Engineer: This site on the tail assembly chaperone puts greasy leucines and an exposed strand edge beside an acidic stretch. How does one small binder suit all three?

The target is: MATINVYKTITGSLVFVVGELREDAPIVGVSLREGATEADAIAEIRQNIENLGGLFFLLQGGSLNLAKLQEHEPVLVTSFEAEDVDASDFEASRADEEEAGE

The starting minibinder is: EIFRAVHDGTLFTVEISDEYYNIRIIGDEKVSKEALLYFFRTDAPEVAKRIKNPELRRLFRRNMRLALRILERQ

Structure prediction before any mutation:
Amino acid sequence: MATINVYKTITGSLVFVVGELREDAPIVGVSLREGATEADAIAEIRQNIENLGGLFFLLQGGSLNLAKLQEHEPVLVTSFEAEDVDASDFEASRADEEEAGE
Amino acid sequence: EIFRAVHDGTLFTVEISDEYYNIRIIGDEKVSKEALLYFFRTDAPEVAKRIKNPELRRLFRRNMRLALRILERQ
């Protein structure tokens, strides 16, 4: 079980973070569609996290990091518990693997 | 650049750019564990070969390996 902290940026995007907002925290960003409410978007993502568990946070990678997020003045808007997310799965992976032979 | 595959009625798409990847899982029902395992075991290695940016490719392979470890533990 892990706490999922939900931030809103000044651009209107929602950002879902496993645990505290820090370097190497697993982060997923979501833009609101036209006509979508913030509450509906959060409920949809919460359902996706319930369906996929920690896997949900591995479906995006690349451009979003703490420094880029902080440029957009993130504000915590809610938090919820995710029973199927294990924060320890992400701690061991941040330092170690590289492509052999590529 | 977009990769797509369908497993057990679930659509998997992978969008790849210079700096990021994004996998979407689209279907009417909760995706089956078998469909997830097939995607990560079979499709993901093929997607990785299409990623031109070596730093992004490394991140993708790392995250897909972690995804498999999570799935296989369940």

Analyst: Every structure and outcome here is computed, and none comes from an experiment. The binder's third strand pairs with target Leu59 and Gly61. Its first helix touches target Leu52 and Leu55, while its second covers Leu58 and offers arginines to Asp89 and Glu97. Replacements always refer to the binder, and each mutant is compared with the working design, the best so far.

Engineer: What do Tyr21Leu and Asn63Asp do?

Analyst: Predicted affinity falls sharply, and no reliable pose emerges. Tyr21 lies along target residues 58 to 61 and hydrogen-bonds to their backbone, while binder Asn63 rests on target Leu58. Losing the ring or putting charge beside a leucine could each be costly.

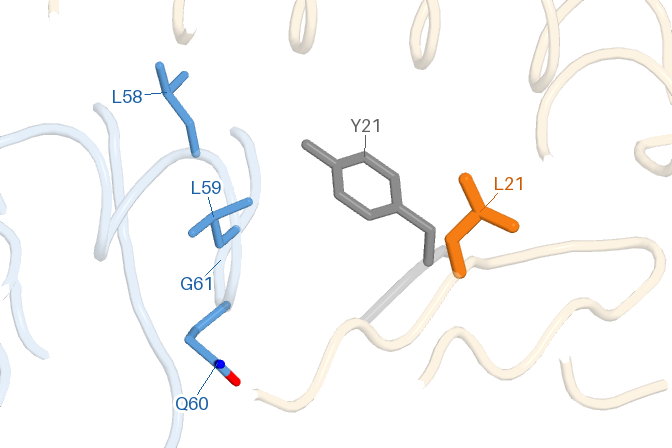
Tyr21Leu beside target Leu58 to Gly61, with the old side chain gray, the new one orange and target residues blue. Only one of the repeated predictions is pictured each time, with dashes for its possible hydrogen bonds; a bond that most other predictions lack is treated as absent in the text.

Engineer: And Lys30Arg with Leu66Arg?

Analyst: Predicted affinity holds level. Arg66, in the second helix, keeps the contact with target Leu58 and adds backbone hydrogen bonds and a salt bridge to Asp96. The binder's loop position 30 loosens from target Asn51 and some leucine packing disappears, perhaps offsetting that.

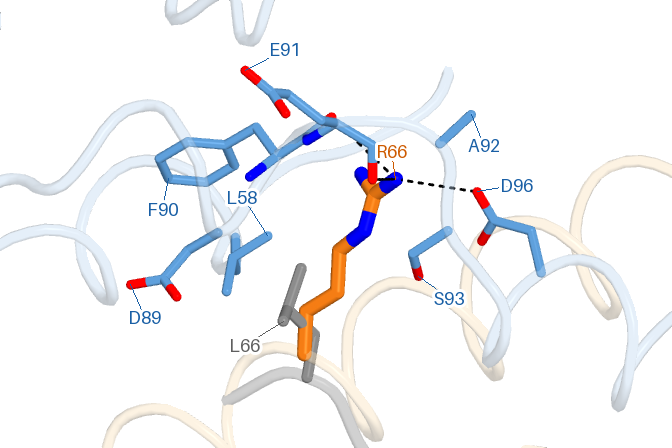
Leu66Arg with target Leu58, Phe90, Glu91 and Asp96.

Engineer: What about Ile23Glu, Lys30Ser, Arg57Lys and Leu59Glu?

Analyst: They bring a steep fall in predicted affinity, with no dependable pose. Ile23 ordinarily packs against target Leu59 within the strand pairing, plausibly a poor place for a carboxylate, but the replacements cannot be separated.

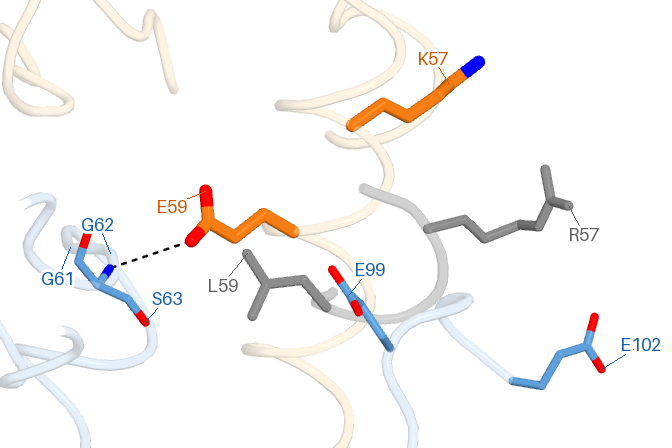
Leu59Glu and Arg57Lys with target Gly61, Gly62, Glu99 and Glu102.

Engineer: Suppose we take Ile23Val and Glu29Gly.

Analyst: Predicted affinity barely moves. Valine, also branched and well suited to strands, preserves the backbone bond and packing with target Leu59. Binder position 29 has no lasting contact either way.

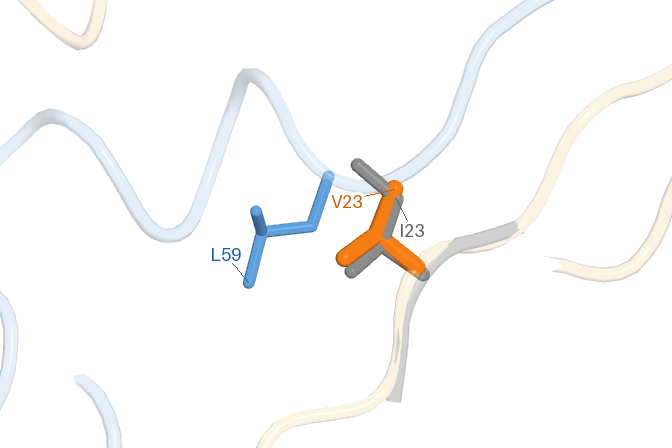
Ile23Val beside target Leu59.

Engineer: How do Tyr20Leu and Arg65Lys fare?

Analyst: There is no real change in predicted affinity. Leu20 only grazes target Gly62, where the tyrosine rested, and Lys65 gives up a faint touch on target Glu97. Neither contact seems essential here.

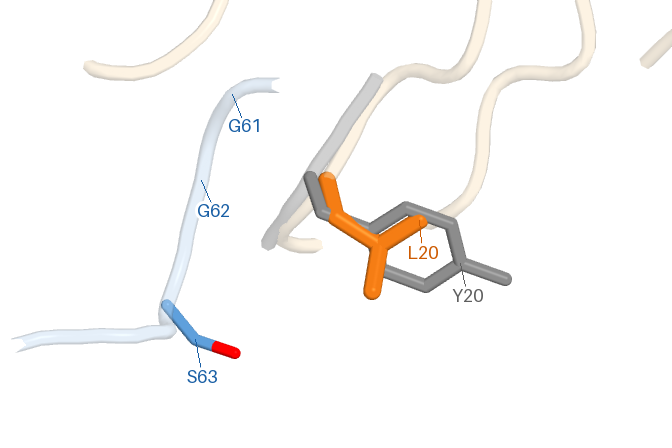
Tyr20Leu near target Gly61, Gly62 and Ser63.

Engineer: Glu19Tyr and Asn22Thr?

Analyst: Again predicted affinity is steady. Before and after, binder position 19 skims target Gly61 to Ser63, and position 22 skims Leu59 and Gln60.

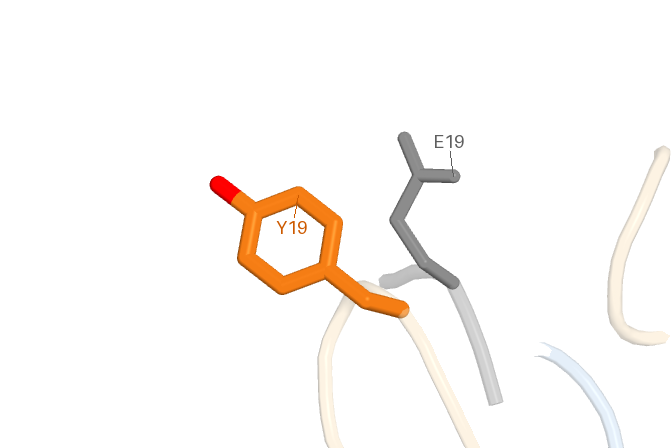
Glu19Tyr, with no target residue near enough to draw.

Engineer: What comes of Tyr21Thr, Ile23Leu, Leu59Phe and Arg62Asp?

Analyst: Predicted affinity falls a long way, and the pose is unresolved. Both strand-pairing residues change, as does the helix residue over target Gly61. Asp62 also swaps a hydrogen-bond donor to target Ser93 for negative charge near an acidic stretch. Any of these might contribute.

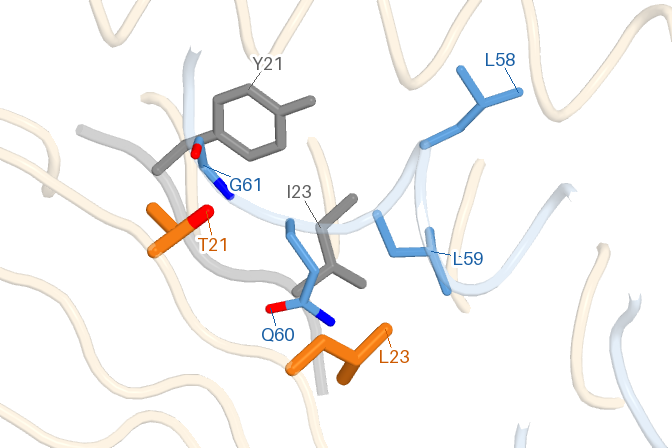
Tyr21Thr and Ile23Leu along target Leu58 to Gly61.

Engineer: Consider Glu1Gln, Ile23Val, Phe40Leu and Leu59Gln.

Analyst: These leave predicted affinity about where it is. Leu40 loses the phenylalanine's contact with target Leu55, but binder Ala67 picks that leucine up. Gln59 stays on target Gly61 and hydrogen-bonds to the Gly62 backbone. The strand pairing survives, and binder position 1 makes no steady contact.

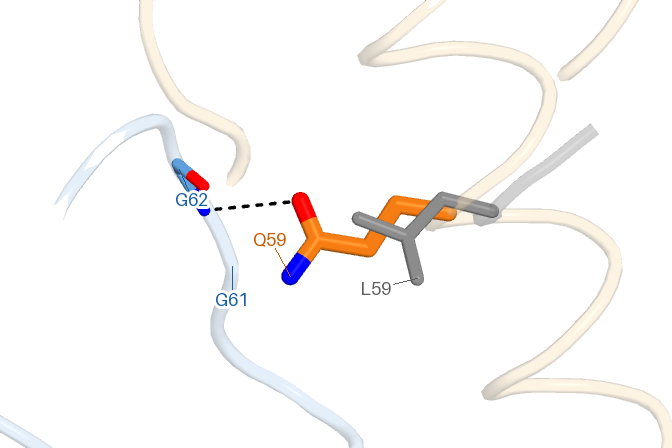
Leu59Gln beside target Gly61 and Gly62.

Engineer: And Ile25Phe, Phe40Ile, Leu59Glu and Asn63Val?

Analyst: Predicted affinity falls. The pose shifts, Ile40 and Glu59 leave the target, and binder Ile23 loses its pairing with target Leu59. Val63 still meets target Leu58, and Phe25 extends its strand contacts to Gln60, but that apparently cannot compensate.

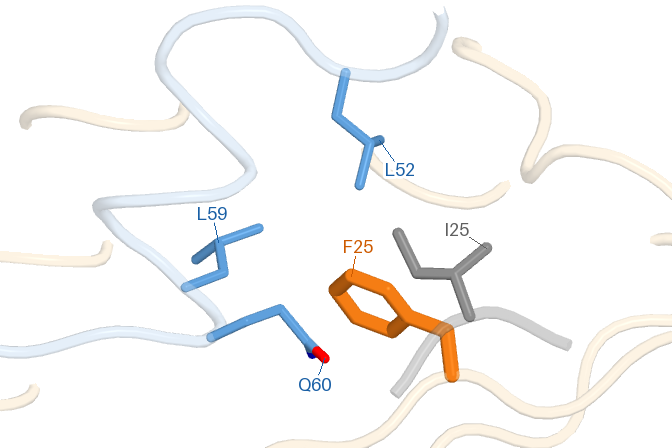
Ile25Phe with target Leu52, Leu59 and Gln60.

Engineer: What happens with Tyr21Gln, Lys30Thr, Arg58Ser and Asn63Val?

Analyst: A large fall in predicted affinity follows, without a credible pose. Binder positions 30 and 58 are peripheral, so suspicion rests on the lost ring at 21 or the change at 63, both next to target Leu58.

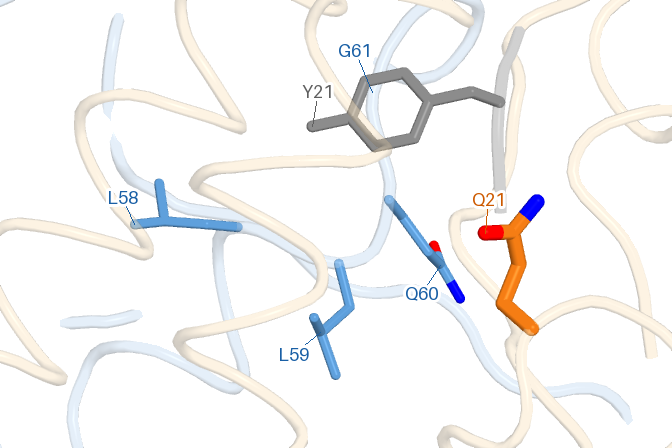
Tyr21Gln, overlaid on the earlier design's pose, with target Leu58 to Gly61.

Engineer: How about Tyr20Phe, Arg58Leu, Leu59Val and Leu71Ile?

Analyst: Predicted affinity is essentially unchanged. Phe20 moves from target Gly62 to Ser63, and the binder's new Leu58 only brushes the target. Val59 and Ile71 let go of target Gly61 and Leu55, suggesting those contacts are expendable.

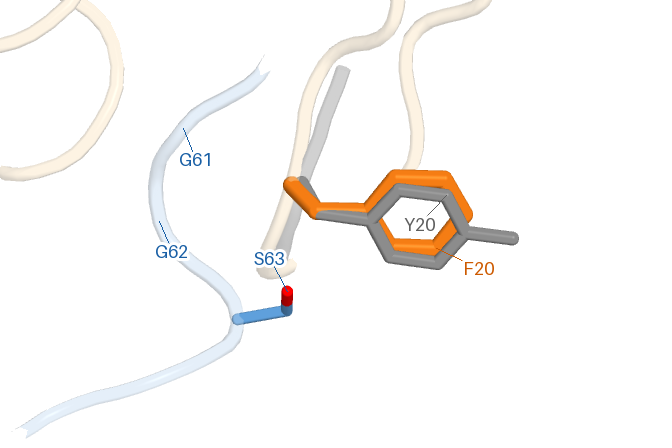
Tyr20Phe near target Gly61, Gly62 and Ser63.

Engineer: Arg58Lys and Arg61His?

Analyst: Predicted affinity stays put. These helix arginines hardly reach target Glu99 and Glu102, so there is probably little to lose when their replacements disengage.

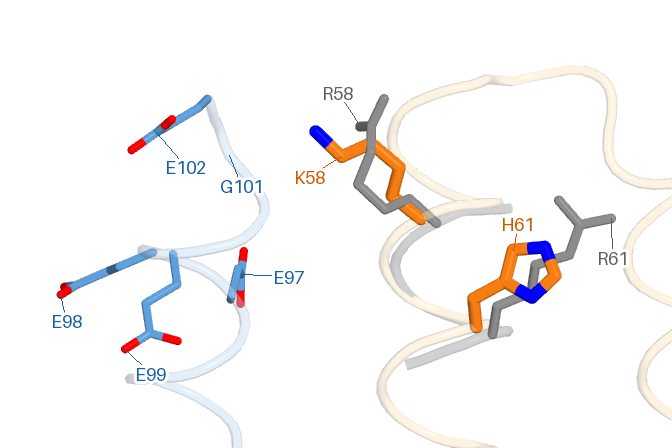
Arg58Lys and Arg61His with target Glu97, Glu99 and Glu102.

Engineer: Then Asn22Gln and Ile25Val?

Analyst: Predicted affinity neither rises nor falls appreciably. The longer Gln22 hydrogen-bonds to target Gln60, while the shorter Val25 withdraws from Leu52 and mostly from Leu59. The effects may cancel.

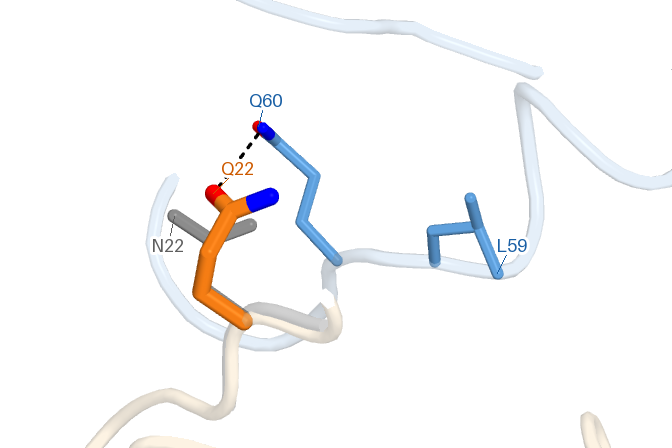
Asn22Gln beside target Leu59 and Gln60.

Engineer: What of Glu19Asn, Ile23Phe, Arg57Tyr and Leu71Trp?

Analyst: Here predicted affinity falls. Phe23 keeps the pairing, but binder Ile25 loses target Leu59, and Trp71 leaves Leu55 to graze Leu52. Contacts at binder positions 19 and 57 stay negligible. The large rings may fit poorly among the leucines.

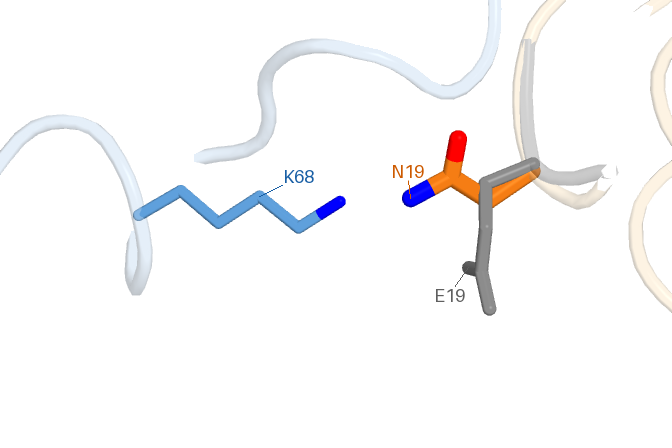
Glu19Asn near target Lys68.

Engineer: Take Tyr21Phe, Ile23Val, Val31Pro and Leu59Glu.

Analyst: Predicted affinity remains comparable. Phe21 retains the packing and backbone pairing, while binder Asn63 takes over the hydrogen bond to target Leu58, so the ring seems to matter more than the hydroxyl. Val23 stays paired, Pro31 settles on target Leu52, and Glu59 bonds to the Gly62 backbone. That glutamate alone therefore seems unlikely to explain the earlier falls.

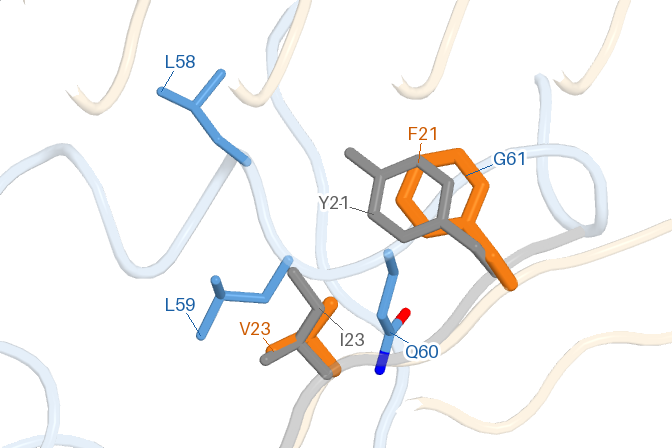
Tyr21Phe and Ile23Val along target Leu58 to Gly61.

Engineer: What do Asn22Tyr and Arg65Tyr give?

Analyst: Predicted affinity rises, and this mutant becomes the working design. Tyr22 lies against target Gln60, which asparagine scarcely reached, whereas Tyr65 just brushes Ala92. Binder Tyr21, Arg62 and Arg69 gain hydrogen bonds to the target backbone. Fuller cover of Gln60 may help, though neither replacement is isolated.

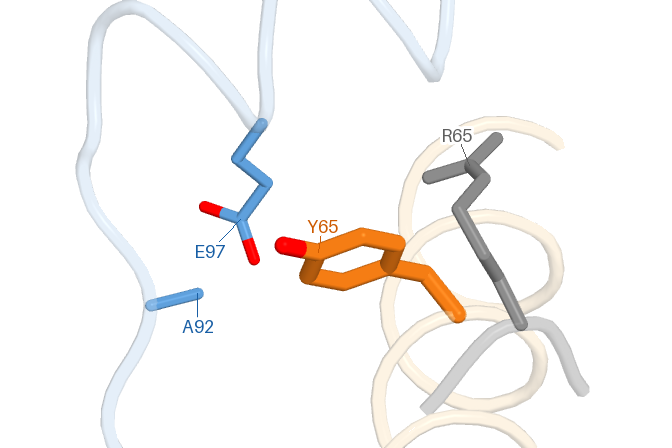
Arg65Tyr near target Ala92 and Glu97.

Engineer: From there, what about Tyr22Arg, Ile23Val, Tyr65Arg and Leu71Val?

Analyst: The result is a rise in predicted affinity, so all four carry into the working design. Arg22 still covers target Gln60, and the valines keep Leu59 and Leu55. The restored Arg65 forms salt bridges with target Asp96 and Glu99, and binder Phe40 gains target Leu59. Charge pairing plausibly helps, but the starting Arg65 lacks those bridges, so its surroundings seem to matter.

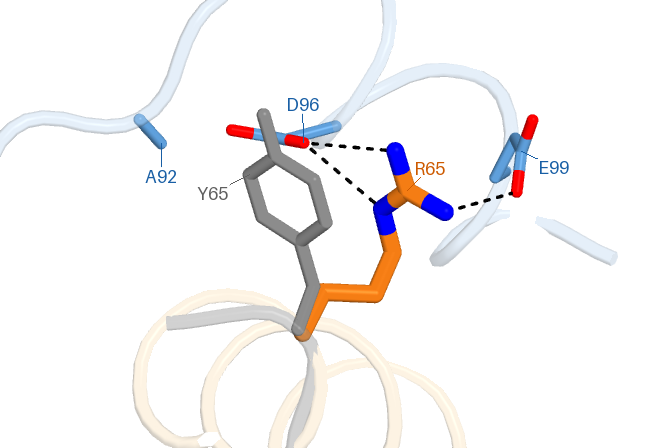
Tyr65Arg with target Ala92, Asp96 and Glu99.

Engineer: And Arg22Pro, Phe40Met, Arg65Met and Ala67Val?

Analyst: Predicted affinity falls heavily. The pose shifts and backbone pairing with target Leu59, Gly61 and Ser63 disappears, possibly because proline distorts the strand. Pro22 and Met40 lose contact, and neutral Met65 cannot form the salt bridges, although Val67 spreads across the target's leucines. The working design stands.

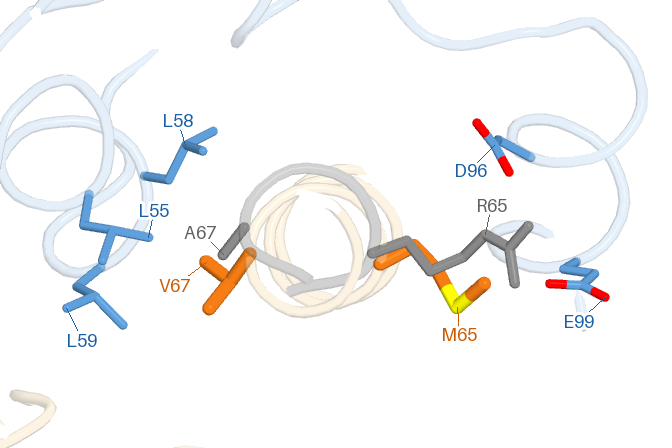
Arg65Met and Ala67Val with target Leu55, Leu58, Leu59, Asp96 and Glu99.

Engineer: Which design comes out best overall?

Analyst: The one carrying Asn22Arg, Ile23Val and Leu71Val relative to the start. Its predicted affinity is far higher, and its interface is modelled with confidence.

Its sequence is: EIFRAVHDGTLFTVEISDEYYRVRIIGDEKVSKEALLYFFRTDAPEVAKRIKNPELRRLFRRNMRLALRIVERQ

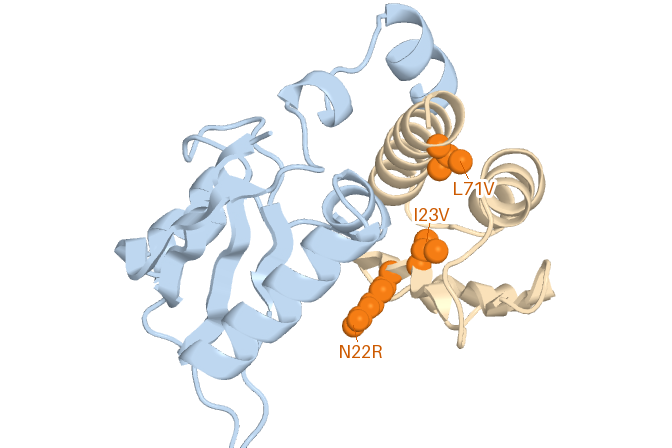
The whole final complex, with the target pale blue, the binder pale orange and side chains that differ from the start as orange spheres.

Engineer: So what does this target want from a binder?

Analyst: The predictions favor a strand paired with target Leu59 and Gly61, with an aromatic ring at binder position 21, valine or isoleucine at 23, and a side chain at 22 large enough to cover target Gln60. In the best design, binder Phe40, Leu66, Ala67, Ile70 and Val71 cover target Leu55, Leu58 and Leu59, with Asn63 alongside. Its arginines at 62, 65, 69 and 73 meet target Asp89, Asp96, Glu97 and Glu99.

The predictions disfavor mutants that remove the ring at binder position 21, replace Asn63, put proline at 22, put charge or bulk at 23, or place an acid at 62. Those warnings all come from combined replacements, so each is an inference.